# An antibody against a Paracoccaceae GST C-terminal domain

The binder covers a largely helical surface of a GST C-terminal domain-containing protein from Paracoccaceae, where aromatic and aliphatic side chains lie beside lysines and arginines. Every structure and outcome here is a computer prediction, and none has been measured.

The target sequence is: MDARINFVLTELEAPLWMAARHSFVLPEDRRHPEIKPWLKDDFRDAGQRFTRLLDGAQFLAGDTFTIADIVAGHTIGWSIVAKFDPSDELKAYLRNLSDRPAWQRARAD

The starting antibody Fv is: VH: DVQLQESGPGLVKPSQSLSLTCTVTGYSNDYSYLWNWIRQFPGNELEWMGYIYFEKETSYNPSLKSRISITRDTSKNQFFLQLNPVTTEDTATYYCARLDLLTVIFDYWGQGTLVTVSA VL: DIKMTQSPSLMSASPGEKVTMTCSASSSGNFMYWYQQKPRSSPKPWIYLTDKLASGVPARFSGSGSGTSYSLTISSMEAEDAATYYCQQHDKDSETFGAGTKLEIK

Folding the sequences together gives this model.
């Protein structure tokens, strides 16, 4: 298993899903909306680690576009809609992914 | 190709409930997309109403939060809008639209259905 | 209430003319999105992530901007470009559309 996909799912995406659970999914008496600022902090910290994992490369696997980049781009796009305020580095990564022909083909379903 | 189509009554009385169905055809995985309702008033102003992600996660325009419900039946590839109660100010063309989480744009829209709220 | 101001609300251009319309957003730091709508049709995705053309959009279109100020430009007007253009942004609590710029051919 690519450790980069696992990082995206466990560190970067998980705060978004937990925020959703406490906003809408859980019964109202089990919601803890007070954790949402903590989840945004967790996302910001994971974004910094993501940026370090990328280490100036175009893609998570270096110079090769892989499914890990699709999952990461997906997660960053969702963070924009979920109002998690992704960093400029994450937004730049997403923007650069959208220029790739393979990215455009993978999304044309 | 993915296609979206709105259906439901075109005329609703004030103080009653508006219910619309969006039927989605073509392949679409649940992971990549949000399913939205957007309306366009007679003066052409567009208003985002809300989305549903998967079957349960919703987000609503704060201006509508007490009146709106969006639900989804993935087994039929349908999602639904309920707006209750309505007034004449809810007269609009109602669109369902898909938001692509990778580009973050509303990439497919239905053709729209006019709903008139009138006594 | 978040507002986006599109300018102008109405404009005309002759074939071959350069067209620029603007969108001022009430919040900053996000991408801008643009949609084209013709009469009796639903909006179509046109520009995403501020400057990327949606599928099928002619190369004469471009988007630019940052912060709170964004533009859609047509390098050389064609009759088929006559439409209403809406900007849109992902806002704090909602998705917000501009009021539109109606572009007519002279």
């Amino acid at each position: 298993m690519d450790a980069r996909i696992n990082f995206v799912l466990t560190e970067l995406e998980a705060p978004l899903w937990m925020a959703a659970r406490h906003s809408f999914v859980l019964p109202e008496d089990r919601r803890h909306p007070e954790i949402k600022p903590w989840l945004k902090d967790d996302f910001r910290d994971a974004g910094q680690r993501f940026t370090r994992l990328l280490d100036g490369a175009q893609f998570l696997a270096g110079d090769t576009f892989t499914i890990a980049d699709i999952v990461a781009g997906h997660t960053i796009g969702w963070s924009i809609v979920a109002k998690f305020d992704p960093s400029d580095e994450l937004k730049a990564y997403l923007r650069n992914l959208s220029d790739r022909p393979a990215w455009q083909r993978a999304r044309a379903d | 190709d993915v296609q979206l189509q709105e259906s439901g009554p075109g005329l609703v009385k004030p103080s009653q409930s508006l219910s619309l169905t969006c039927t989605v055809t073509g392949y679409s995985n649940d992971y990549s997309y949000l399913w939205n309702w957007i309306r366009q008033f007679p003066g052409n102003e567009l208003e985002w109403m809300g989305y549903i992600y998967f079957e349960k996660e919703t987000s609503y325009n704060p201006s509508l939060k007490s009146r709106i419900s969006i639900t989804r039946d993935t087994s039929k590839n349908q999602f639904f809008l309920q707006l209750n109660p309505v007034t004449t100010e809810d007269t609009a063309t109602y669109y369902c639209a898909r938001l692509d989480l990778l580009t973050v744009i509303f990439d497919y829209w239905g053709q729209g259905t006019l709903v008139t709220v009138s006594a | 209430d978040i507002k986006m101001t599109q300018s102008p609300s109405l404009m005309s251009a002759s074939p071959g003319e350069k067209v620029t319309m603007t969108c001022s957003a009430s919040s900053s730091g996000n991408f801008m999105y643009w949609y084209q709508q013709k009469p009796r049709s639903s909006p179509k995705p046109w520009i995403y992530l501020t400057d990327k053309l949606a599928s099928g959009v002619p190369a004469r279109f471009s988007g630019s901007g940052s912060g709170t100020s964004y533009s859609l430009t047509i390098s050389s007007m064609e009759a088929e470009d006559a439409a209403t253009y809406y900007c849109q942004q992902h806002d704090k609590d909602s998705e917000t559309f501009g009021a539109g710029t109606k572009l007519e051919i002279k």

HC and LC mark the binder's heavy and light chains, each numbered sequentially rather than by an antibody scheme. Residues without a chain label belong to the target.

## The heavy-chain loops and the charged rim

Problem: What follows from HC E55K in CDR-H2 and HC D100Y in CDR-H3?

Solution: Predicted affinity increases, and both substitutions are kept. HC E55 had no steady contact, whereas the lysine rests against W17. HC Y100 gives up the aspartate's salt bridge to R107 and only grazes W103, while LC Y48 gains a hydrogen bond to the S98 backbone. The salt bridge appears dispensable, though neither substitution can be credited alone.

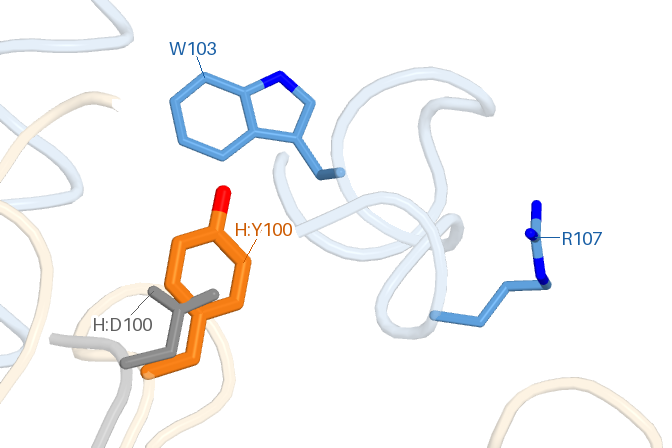
HC D100Y near W103 and R107, with the old side chain gray, the new one orange and target residues blue. Each close-up shows one of several predicted models, with close polar atoms joined by dashes; the text counts only contacts that most of the models share.

Problem: How does HC L102V, in CDR-H3, compare with the best design so far?

Solution: It is predicted to be severely damaging. The leucine lay against G73, H74 and W103, and the variant cannot be placed reliably. Shorter and branched close to the backbone, valine probably cannot reach into this hollow.

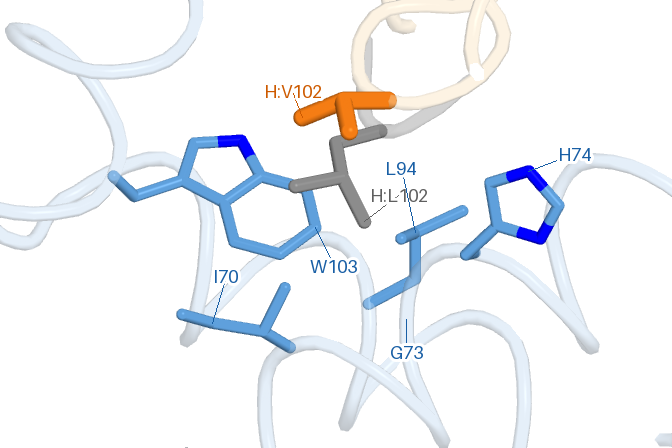
HC L102V with I70, G73, H74, L94 and W103.

Problem: What do LC D51K in CDR-L2 and LC E95T in CDR-L3 do?

Solution: Predicted affinity decreases. LC K51 replaces a salt bridge to R95 with a nearby like charge, and LC T95 reduces the salt bridge with K83 to a hydrogen bond. These basic target residues seem to prefer acidic partners.

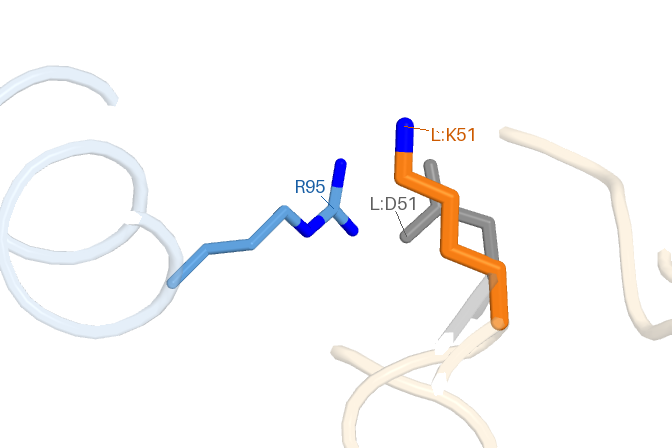
LC D51K beside R95.

Problem: What comes of combining HC E57A and HC S59E in CDR-H2 with LC K92E in CDR-L3?

Solution: The combination is predicted to stabilize the complex and becomes the best design so far. HC A57 keeps its contact with W17 but leaves F24, which HC E59 now meets. LC E92 forms a salt bridge with K36, where the lysine only brushed K83, and HC Y51 gains a hydrogen bond to W78. Better charge matching may contribute, but the effects cannot be separated.

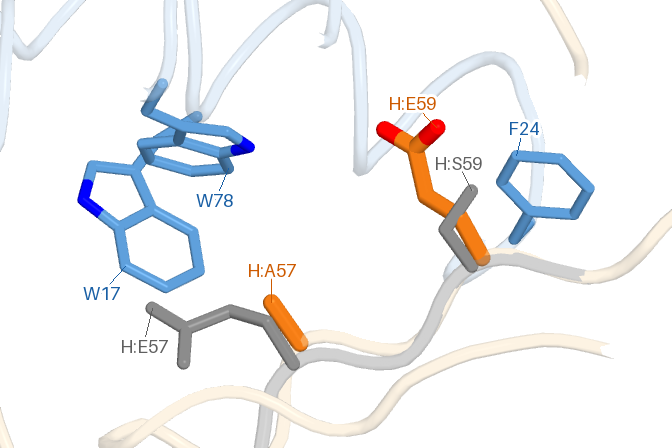
HC E57A and HC S59E near W17, F24 and W78, with the old binder laid onto the new pose.

## Around W78 and H74

Problem: How does the design fare with HC E59R plus HC L99A in CDR-H3?

Solution: Predicted affinity falls sharply. The arginine leaves F24, hydrogen-bonds to the V81 and A82 backbone and lies against K83. HC A99 loses the leucine's faint contact with V81, and the bond from HC Y51 to W78 disappears. The new hydrogen bonds may not repay lost packing and a positive charge near K83.

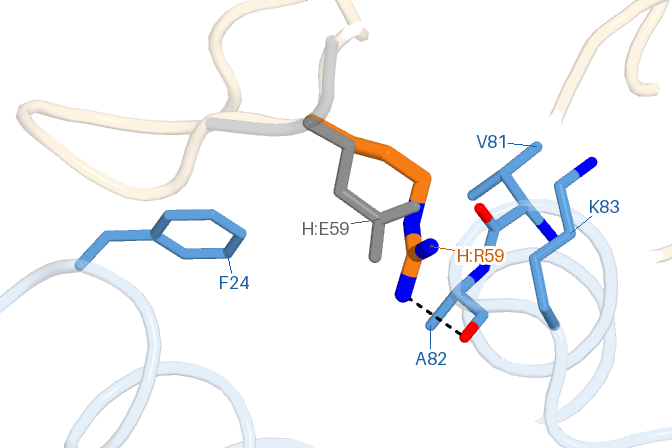
HC E59R with F24, V81, A82 and K83, the old binder overlaid on the new pose.

Problem: What happens with HC L99Y and HC L101N in CDR-H3, together with framework LC Y48S?

Solution: The complex is predicted to be strongly destabilized, and no dependable pose emerges. HC L101 had packed against H74 and W78, while the other two residues only skimmed V81 and S98. A polar asparagine against those rings is a plausible cause, though not an isolated one.

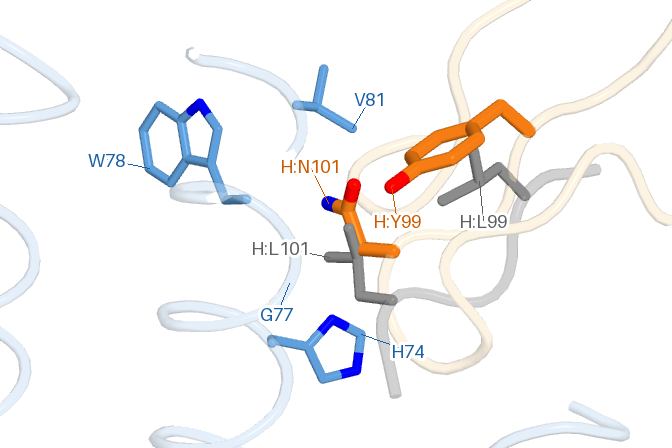
HC L101N and HC L99Y near H74, G77, W78 and V81.

Problem: What is the effect of HC Y51L in CDR-H2, HC L101S and LC K52I in CDR-L2?

Solution: Predicted affinity drops steeply. HC S101 hydrogen-bonds to H74 but no longer reaches W78, and HC L51 loses the tyrosine's bond to that same tryptophan. LC I52 still touches R95 but forfeits the salt bridge to D99. Leaving W78 with fewer partners is probably part of the cost.

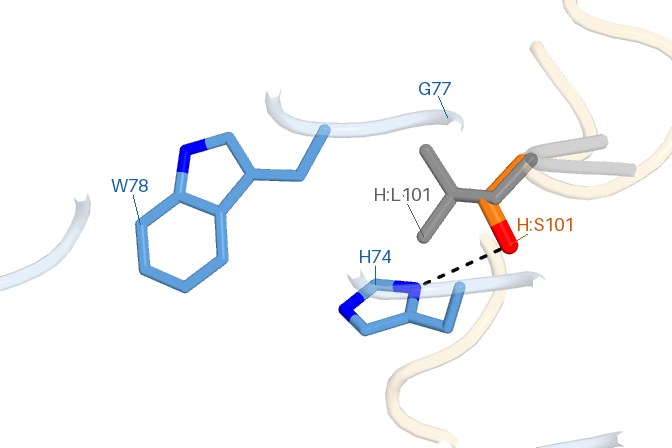
HC L101S with H74, G77 and W78.

Problem: Where do HC Y33H in CDR-H1, HC Y53G in CDR-H2 and HC L102F leave the design?

Solution: They are predicted to be tolerated, with no clear gain, and are not kept. Neither residue at HC 33 makes steady contact, and HC G53 loses packing against W17 and W78. HC F102 retains G73, H74 and W103, trading L94 and L97 for I70. Unlike valine, phenylalanine seems able to fill the hollow, though a gain could be masking a loss elsewhere.

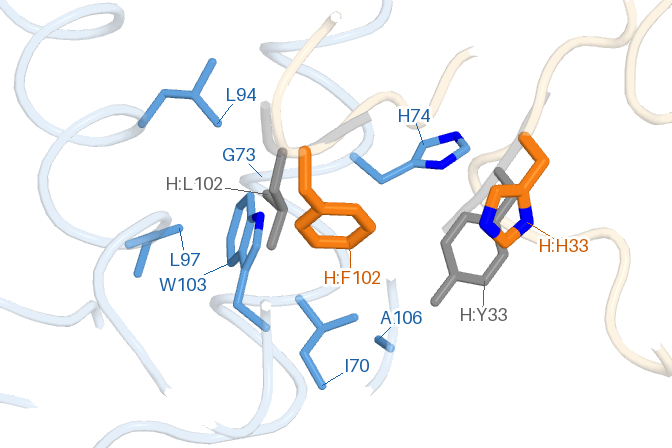
HC L102F and HC Y33H, with target residues including I70, G73, H74 and W103.

Problem: What does HC S32G, in CDR-H1, do on its own?

Solution: It is predicted to be advantageous and is carried forward. Serine barely reached I70 and H74, and glycine just brushes H74. Elsewhere HC F54 settles against W17, and HC Y60 takes over F24 from HC E59. The local contacts do not explain the gain, but glycine's flexibility may let the loops seat better.

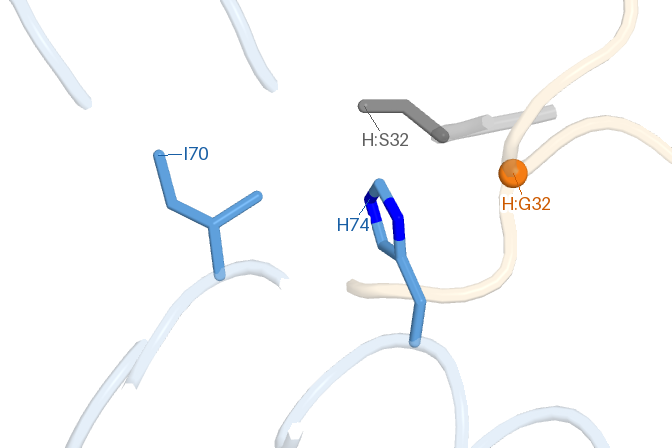
HC S32G beside I70 and H74.

## The edges of the site and the patch around V81

Problem: How do HC Y60D in CDR-H2, HC Y100H and LC D91E in CDR-L3 compare with the best design so far?

Solution: Together they are predicted to destabilize the complex. HC D60 abandons F24, and the backbone hydrogen bonds linking LC 91 and LC S94 to K83 are lost. HC 100 makes only glancing contacts before and after, so the other losses are likelier causes.

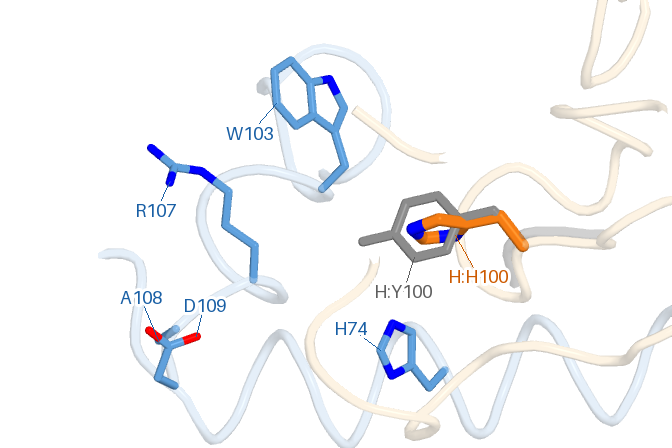
HC Y100H with H74, W103, R107, A108 and D109.

Problem: What results from HC Y51V, LC E92W and LC E95Q?

Solution: Predicted affinity decreases. HC V51 loses both the bond to W78 and the packing against V81. Neutral LC Q95 cannot keep the salt bridge to K83, and LC W92, like the glutamate, hardly touches that lysine. The pose also shifts, shedding contacts with W17 and F24, so the cost may be spread widely.

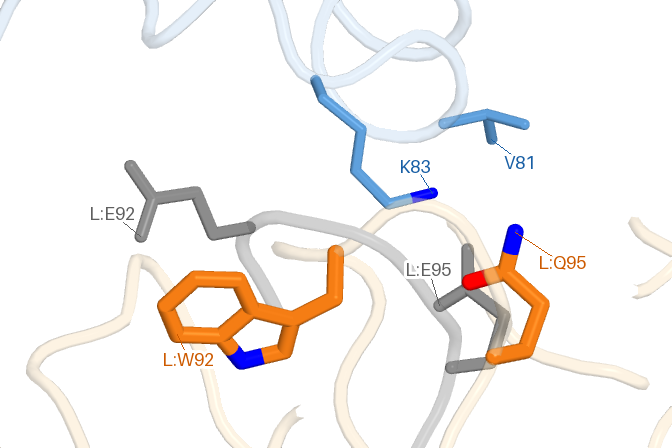
LC E95Q and LC E92W near V81 and K83.

Problem: What if HC Y31W in CDR-H1 is paired with LC D51L?

Solution: The pair is predicted to be damaging. The tryptophan adds I70 and V71 to the tyrosine's contact with H74, while LC L51 touches R95 without a salt bridge. The binder shifts, and HC Y51 loses W78 and V81. Extra surface at the edge apparently does not offset these losses.

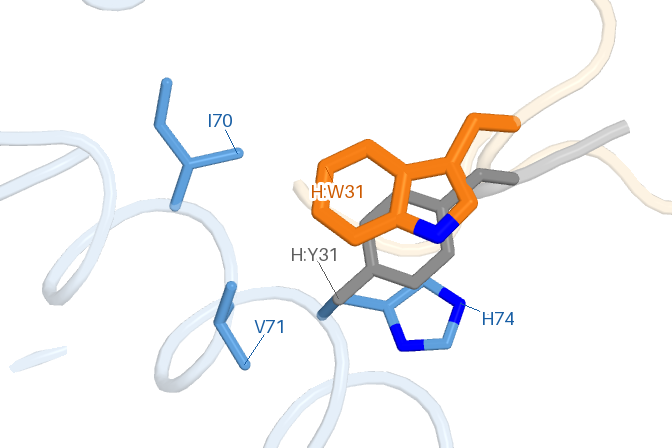
HC Y31W with I70, V71 and H74.

Problem: How does HC Y60W fare?

Solution: Predicted affinity is essentially unchanged, so tyrosine stays. Both rings pack against F24. HC E59 regains contact there, while LC S94 loses its backbone bond to K83. Either aromatic residue seems to serve.

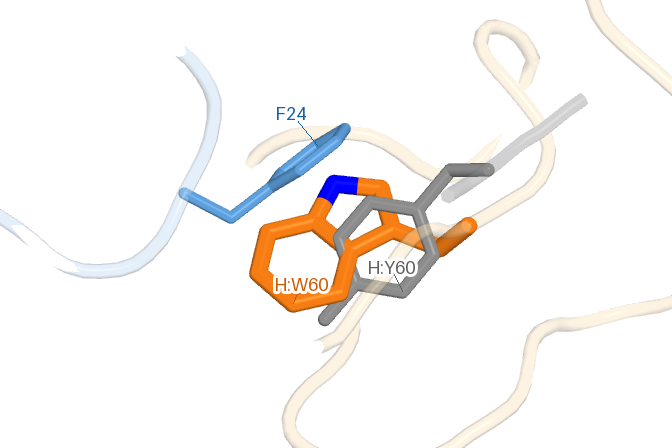
HC Y60W beside F24.

Problem: What follows from LC F31R in CDR-L1?

Solution: A large decrease in affinity is predicted, and the variant has no trustworthy pose. The phenylalanine lay against K91 and R95, whose long hydrocarbon stems can cradle a ring. Arginine would probably be repelled by their charges.

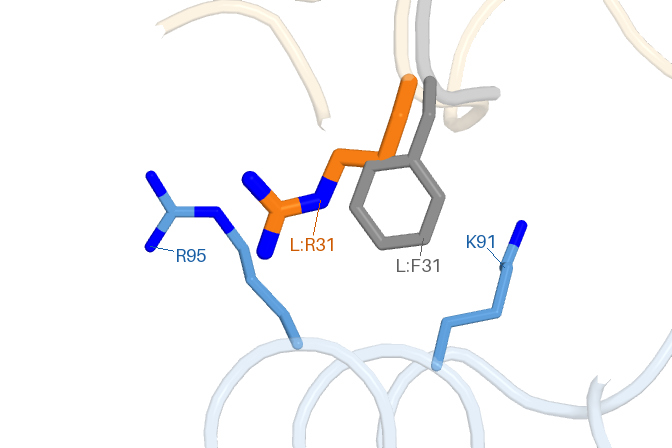
LC F31R with K91 and R95, the variant laid onto the earlier design's pose.

Problem: What is the effect of HC L34H in CDR-H1?

Solution: It is predicted to destabilize the complex. Histidine still touches V81, and LC E92 regains its salt bridge to K36, but HC Y51 loses W78 and V81, and HC Y60 loses F24. The polar ring may suit the valine poorly and disturb nearby packing.

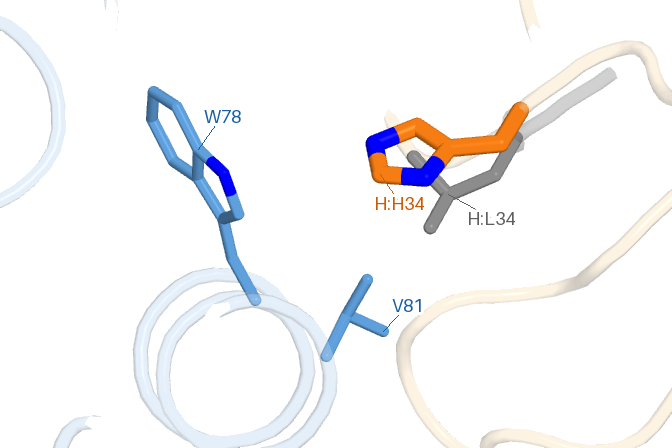
HC L34H near W78 and V81.

## The whole interface

The best design overall carries HC S32G, E55K, E57A, S59E and D100Y, plus LC K92E. Its predicted affinity is far higher than that of the start, with moderate confidence in the modelled interface.

Its sequence is: VH: DVQLQESGPGLVKPSQSLSLTCTVTGYSNDYGYLWNWIRQFPGNELEWMGYIYFKKATEYNPSLKSRISITRDTSKNQFFLQLNPVTTEDTATYYCARLYLLTVIFDYWGQGTLVTVSA VL: DIKMTQSPSLMSASPGEKVTMTCSASSSGNFMYWYQQKPRSSPKPWIYLTDKLASGVPARFSGSGSGTSYSLTISSMEAEDAATYYCQQHDEDSETFGAGTKLEIK

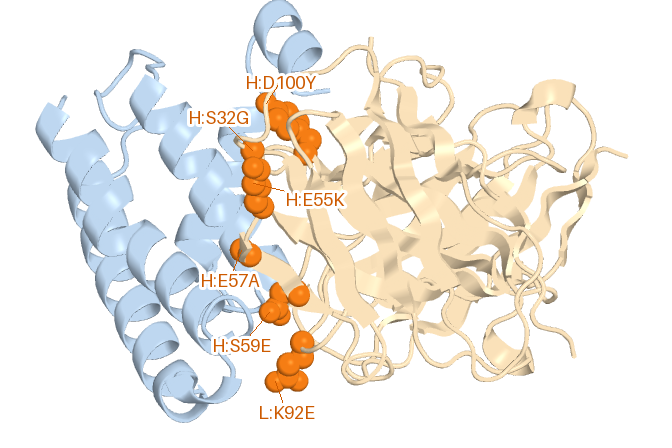
The final complex, with the target pale blue, the binder pale orange and side chains that differ from the start as orange spheres.

The predictions favor a hydrophobic center: leucine at HC 101 against H74 and W78, leucine or perhaps phenylalanine at HC 102 by G73, and leucine at HC 34 against V81. They also favor tyrosine at HC 51 for W78, an aromatic ring at HC 60 for F24, phenylalanine at LC 31 against K91 and R95, and glycine over serine at HC 32.

At the rim, they favor acids at LC 51 and LC 95, facing R95 and K83, although these positions changed only alongside others. They argue against shortened or polar side chains in the center, new positive charges beside the target's basic residues, and added edge contacts that come at the expense of W78 and V81.